Interviewer: The target is a redoxin domain-containing protein from Actinomycetota: MTHRKALAALSLVLALTLSACSGSGTTTGNKSFVSGNGTVTFLDVSNRVAAPKISGITLTGTTFTLVPGTIGVLNVWASWCAPCRAEAPTLAALALKYPEVSFVGVLTRDNIATAQAFVNRFSLPYPTLKDDSILLGFHNSLIANAIPSTVIIDKSGKVAGRISGEVTVASLTDLIDRIRAE

The starting minibinder is: NLIAKVYSRYKKRLGLPDDEKNRIIKEQFRRFERALRRAQREGSEEAFEQADAQARILVILLELFD

Folding the sequences together gives this model.
Amino acid sequence: MTHRKALAALSLVLALTLSACSGSGTTTGNKSFVSGNGTVTFLDVSNRVAAPKISGITLTGTTFTLVPGTIGVLNVWASWCAPCRAEAPTLAALALKYPEVSFVGVLTRDNIATAQAFVNRFSLPYPTLKDDSILLGFHNSLIANAIPSTVIIDKSGKVAGRISGEVTVASLTDLIDRIRAE
Amino acid sequence: NLIAKVYSRYKKRLGLPDDEKNRIIKEQFRRFERALRRAQREGSEEAFEQADAQARILVILLELFD
């Protein structure tokens, strides 16, 4: 009789502990996850900081300035970077899919001739800035020394997300579509 | 083969209405065909690499709009 009461008490305690694990979930403002070979970060609107002015001379000698009111996608790359080459068709395709989104490249640690050959090979449908000094203004919002790196800027000119490492269709589409829906 | 994949998938979109998605795909198909014709004319490795890149972009677009 004592063993049956002890088993019943243990079963009741176990059932109560299982019930205690069913608390309500909490929402977070920022989300990070791994997608393909890259780390994807989405920043809640309240946690966003202003991007620096994105302006400069392109590989072809023209001037580009990212203007407010559109979503921006800034991609940091070099021609010698194998994962940069691997993602280039994806970036080109997404730039064509989202003509209302302003795509821009930033060349880092490369020479102009090999960078231009990269652009020609992939016929990138967006400009690339030849001077990476603008990246200093991103501070903690961009890991510029690890390429490729991609930053998504919302319509208000704030950093809304980033991808550290190779972009995939899924990773960049998810960020653009979330930010477009705001 | 990438070229065969391009023509097989593009063929499935022939006759569809000329909406925004199909206009984007048609424009990329024209870019691919121009690059391929240039590569066939010139025979250079660089020209064929450009044609390959345009084909890859087109396959991704076709998958995105599927």

Designer: All structures and outcomes here come from computation, with nothing measured experimentally.

Interviewer: The first mutant combines E49G and A53L in the binder's third helix. What do the original residues touch?

Designer: E49 grazes target R121, and A53 rests against target F122. The modelled interface deteriorates sharply, and no reliable pose emerges. Leucine may be too bulky beside F122, or glycine may loosen the helix.

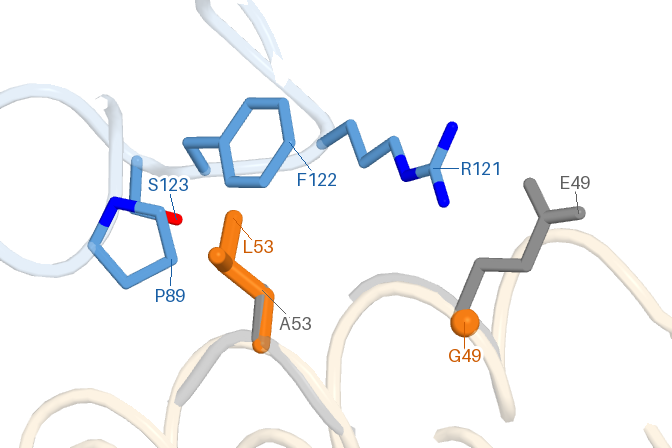
A53L and E49G near target R121 and F122, with old side chains gray, new ones orange and target residues blue. In every panel, a dashed line is a polar contact in that particular model; some don't hold up in repeat predictions, and the text doesn't count them.

Interviewer: What about A53S with L64I, where the leucine lies against target L94 and K97?

Designer: This is a poorer predicted binder. S53 keeps F122 and hydrogen-bonds to the target's R121 backbone, but I64 loses L94. Isoleucine, branching closer to the backbone, may lack the necessary reach.

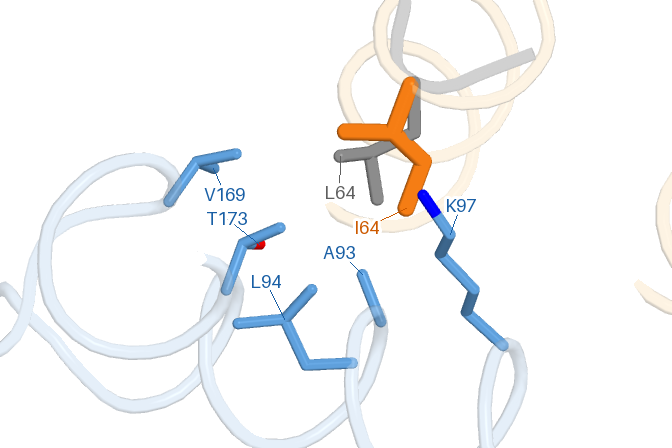
L64I near target L94 and K97.

Interviewer: And E20L, I60R and L61A?

Designer: E20, in the second helix, brushes target P99. I60 covers target P89 and A93, and L61 covers A93 and L96. By the model, the mutant is far less likely to bind, with no dependable placement. Adding charge and removing bulk probably disrupts this nonpolar patch.

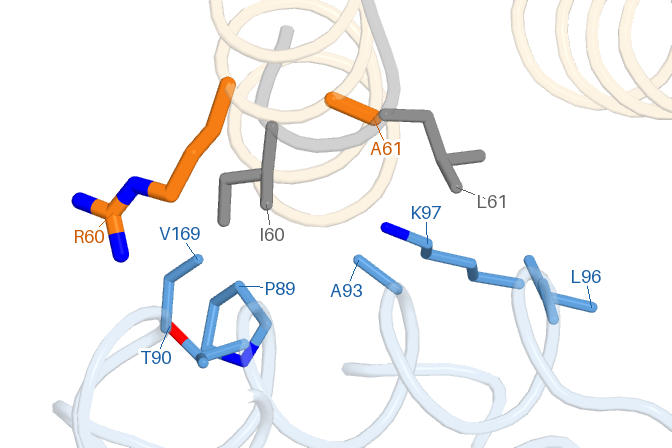
I60R and L61A near target P89, A93 and L96.

Interviewer: Suppose I60L accompanies Q28I, which replaces a second-helix glutamine skimming target L96.

Designer: The modelled interface deteriorates. The binder sits differently, and neither new residue keeps steady contact with the target. Side-chain shape may matter at 60, though either mutation could cause the shift.

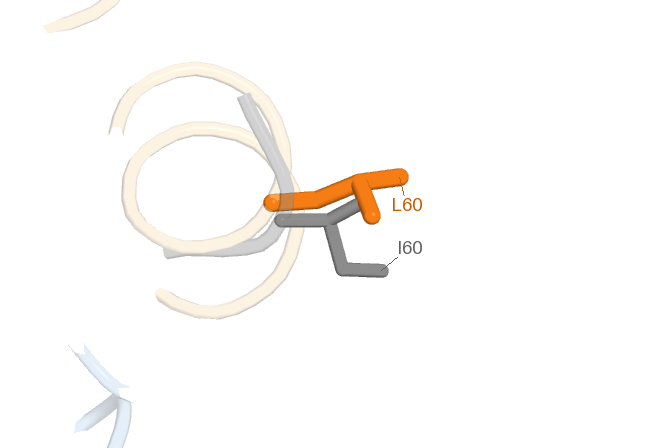
Close-up of I60L in the binder.

Interviewer: How do E49Q, R56P and I57A fare?

Designer: Besides E49's light contact, R56 leans on target P89, and I57 spans target P89, A92 and A93. The result is a much poorer predicted binder. In an altered pose, Q49 has no stable partner, P56 meets target V169, and A57 only grazes the surface. Proline likely distorts the helix, while alanine removes central hydrophobic bulk.

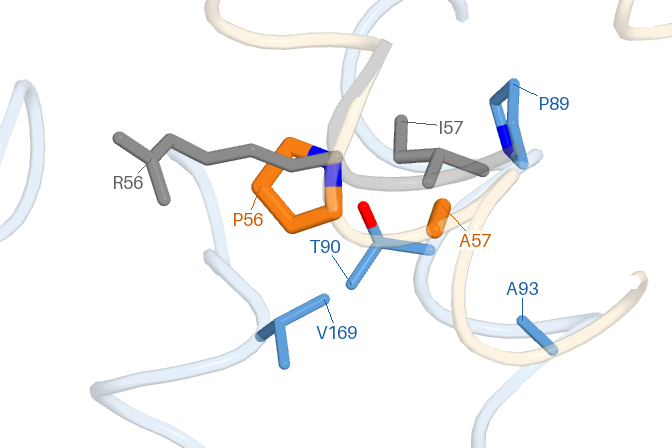
I57A and R56P near target P89, T90, A93 and V169.

Interviewer: Next come I24V, A53G and L61I. Where is I24?

Designer: In the second helix, sharing target L96 with binder L61. The model makes this mutant less likely to bind. I61 retains its partners, and binder I57 and L64 gain target F122 and A93, respectively. However, V24 scarcely reaches L96 and G53 scarcely reaches F122, so the smaller residues probably leave gaps.

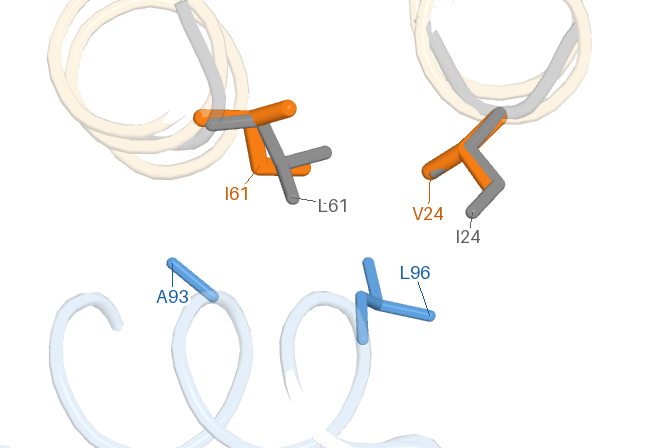
L61I and I24V near target A93 and L96.

Interviewer: What if A53M and R56E replace the residues against target F122 and P89?

Designer: The modelled interface deteriorates greatly, leaving no trustworthy pose. Methionine may crowd F122 as leucine might, but the charge reversal at 56 could also be responsible.

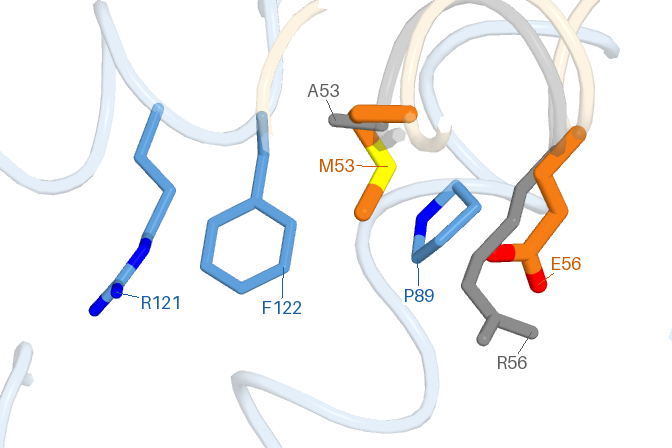
A53M and R56E near target P89, R121 and F122.

Interviewer: And R31Y with R56M?

Designer: R31, in the second helix, just reaches target L96, while R56 contacts P89. Binding becomes much less likely in the model, which finds no convincing placement. Both mutations remove a positive charge, but without contacts to inspect, the cause stays open.

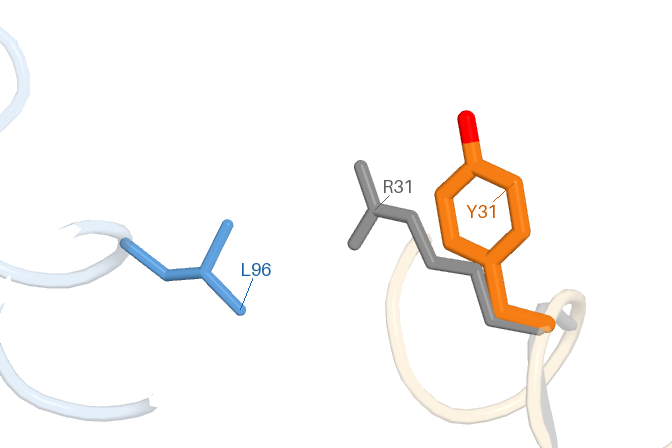
R31Y near target L96.

Interviewer: R31K and E49D change the light contacts with target L96 and R121. What follows?

Designer: A better predicted binder, which becomes the running best. K31 has no steady contact, but D49 settles against R121, and binder I57 gains target F122. The shorter acid may fit the positive arginine more snugly, although its contribution isn't isolated.

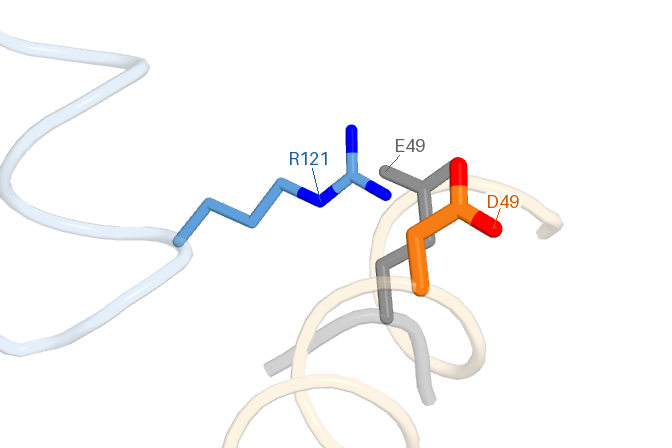
E49D beside target R121.

Interviewer: From there, D49Y and L61N replace that aspartate and the leucine on target A93 and L96.

Designer: The predicted binder is far poorer, with no reliable pose. Tyrosine removes the negative charge beside R121, and asparagine puts a polar amide on a hydrophobic surface. Either could be costly.

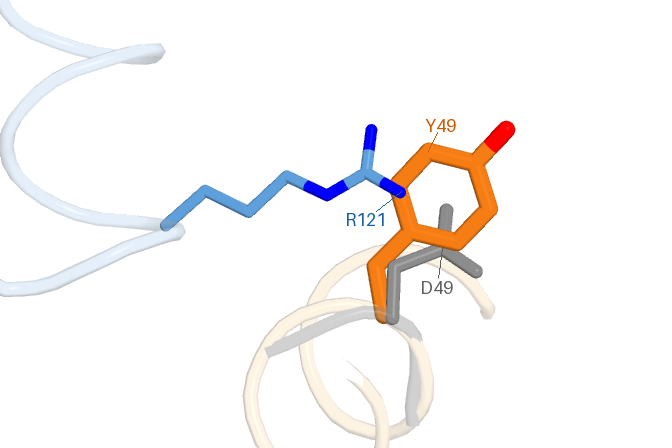
D49Y beside target R121.

Interviewer: What about N22Q, Q50T and I60R?

Designer: N22 has no lasting target contact. Q50, in the third helix, lies against target R121 and hydrogen-bonds to the N120 backbone, while I60 covers P89 and A93. The modelled interface deteriorates. Q22 stays uninvolved, and T50 keeps R121 but loses the hydrogen bond. R60 retains isoleucine's partners and hydrogen-bonds to target T90, and binder L64 gains target V169. Those additions may not repay the cost of partly burying a charge.

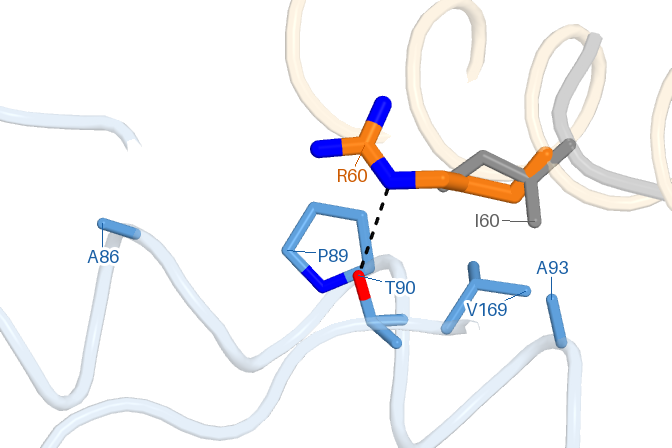
I60R near target P89, T90 and A93.

Interviewer: And I60V with F65M, where the phenylalanine rests on target K97?

Designer: That mutant is less likely to bind, by the model. M65 keeps K97 and binder L64 gains target V169, but V60 loses target P89, and binder I57 loses F122. Valine seems too short to bridge P89 and A93, though losing the aromatic ring may also matter.

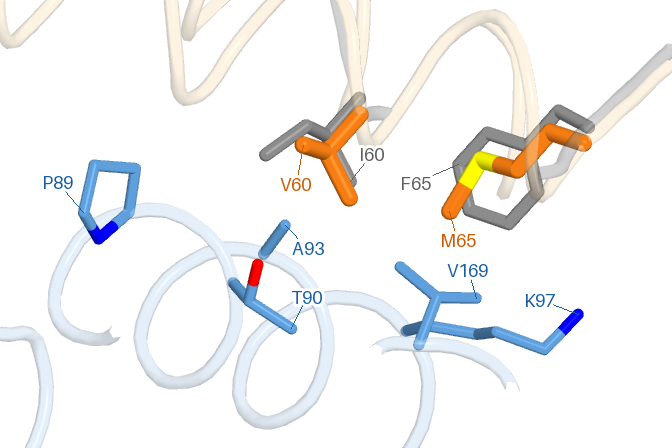
I60V and F65M near target P89, A93 and K97.

Interviewer: Now L36F joins Q50T, which again replaces the glutamine contacting target N120 and R121.

Designer: L36, in the second helix, has no steady target contact. The modelled interface improves, making this the running best. F36 remains off the interface, T50 touches R121, and binder I60 adds target T90. The N120 hydrogen bond appears dispensable, which points toward I60R in the earlier Q50T mutant. The contacts don't show which mutation helps here.

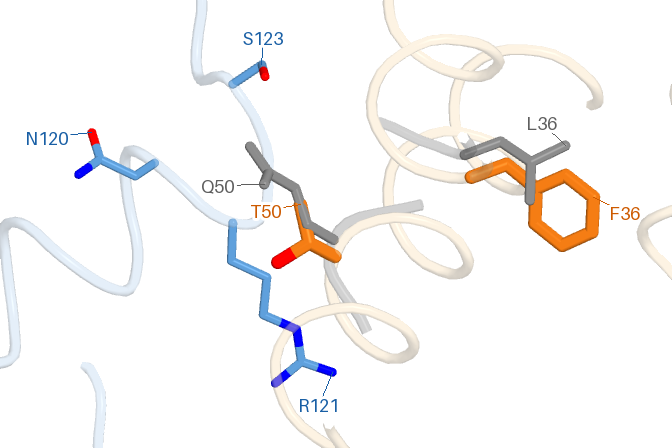
Q50T and L36F, with target N120, R121 and S123.

Interviewer: What happens with K5R, Q28R and L62F, one in each helix?

Designer: None of the old residues steadily touches the target in the running best. The model rates this mutant more likely to bind, so all three mutations carry forward. R5 and F62 make no stable contact, but R28 lies against target L96 and S123 and hydrogen-bonds to the F122 and S123 backbones. Binder K31 also gains S123. Arginine's long reach and hydrogen-bond donors plausibly suit these backbone carbonyls, although its partners may contribute indirectly.

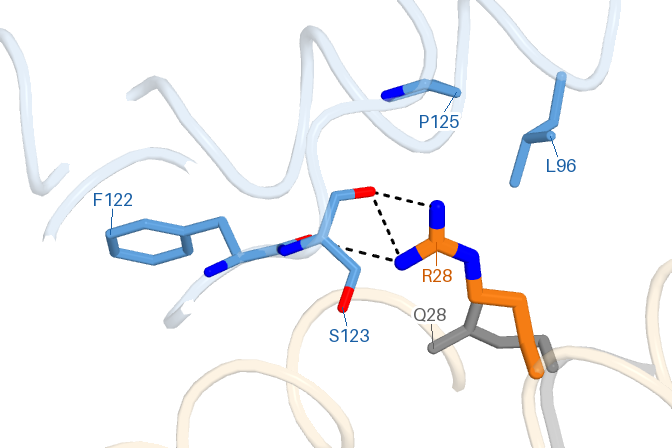
Q28R near target L96, F122 and S123.

Interviewer: And A53S, L61M and F65M?

Designer: A53 now sits against target R121 and F122, L61 against A93 and L96, and F65 against K97. The modelled interface deteriorates steeply. All those contacts persist, and S53 adds a hydrogen bond to R121, so the contacts don't explain the drop. A hydroxyl in a tight spot or two flexible methionines might fit less well.

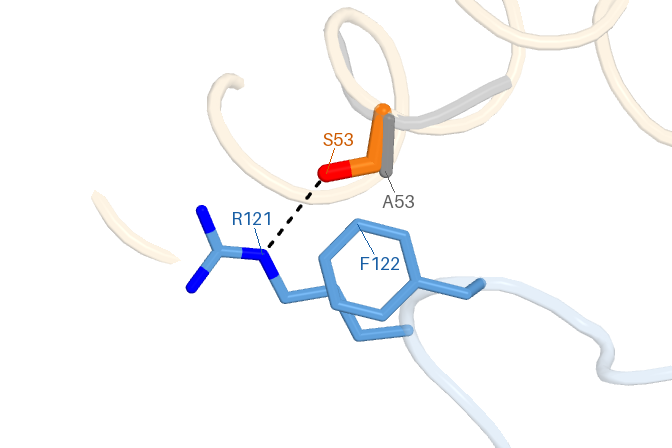
A53S beside target R121 and F122.

Interviewer: Which design comes out best overall?

Designer: The one carrying K5R, Q28R, R31K, L36F, E49D, Q50T and L62F. It is a far better predicted binder than the start, with a confidently modelled interface: NLIARVYSRYKKRLGLPDDEKNRIIKERFRKFERAFRRAQREGSEEAFDTADAQARILVILFELFD

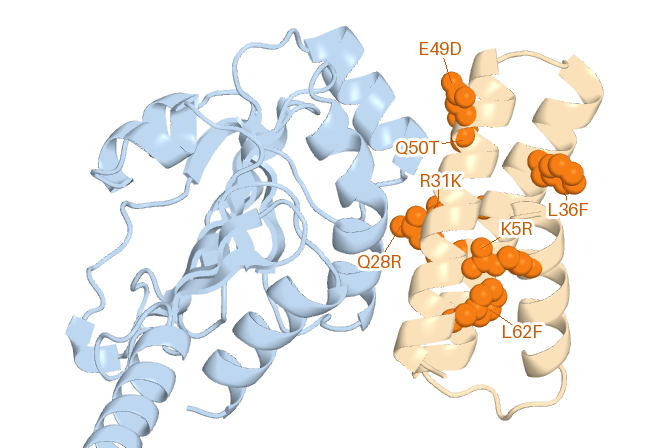
The final complex, with the target pale blue, the binder pale orange and side chains that differ from the start as orange spheres.

Interviewer: What does this target want from a binder?

Designer: The predictions favor a hydrophobic helical face over target P89, A92, A93, L94 and L96. Binder I57, I60, L61 and L64 supply it, flanked by I24 on L96, R56 on P89 and F65 on K97. Position 53 appears to need alanine, small and nonpolar, against target F122.

At the polar edge, they favor aspartate at 49 beside target R121, and arginine at 28 reaching the backbone around S123, with K31 alongside. Binder Q54, never varied, hydrogen-bonds there too.

They disfavor shrinking or reshaping the hydrophobic residues, making 60 or 61 polar, crowding 53, replacing R56, and putting glycine or proline in the third helix. Because every mutant combines mutations, these preferences are inferences, but an added hydrogen bond does not guarantee a better modelled interface.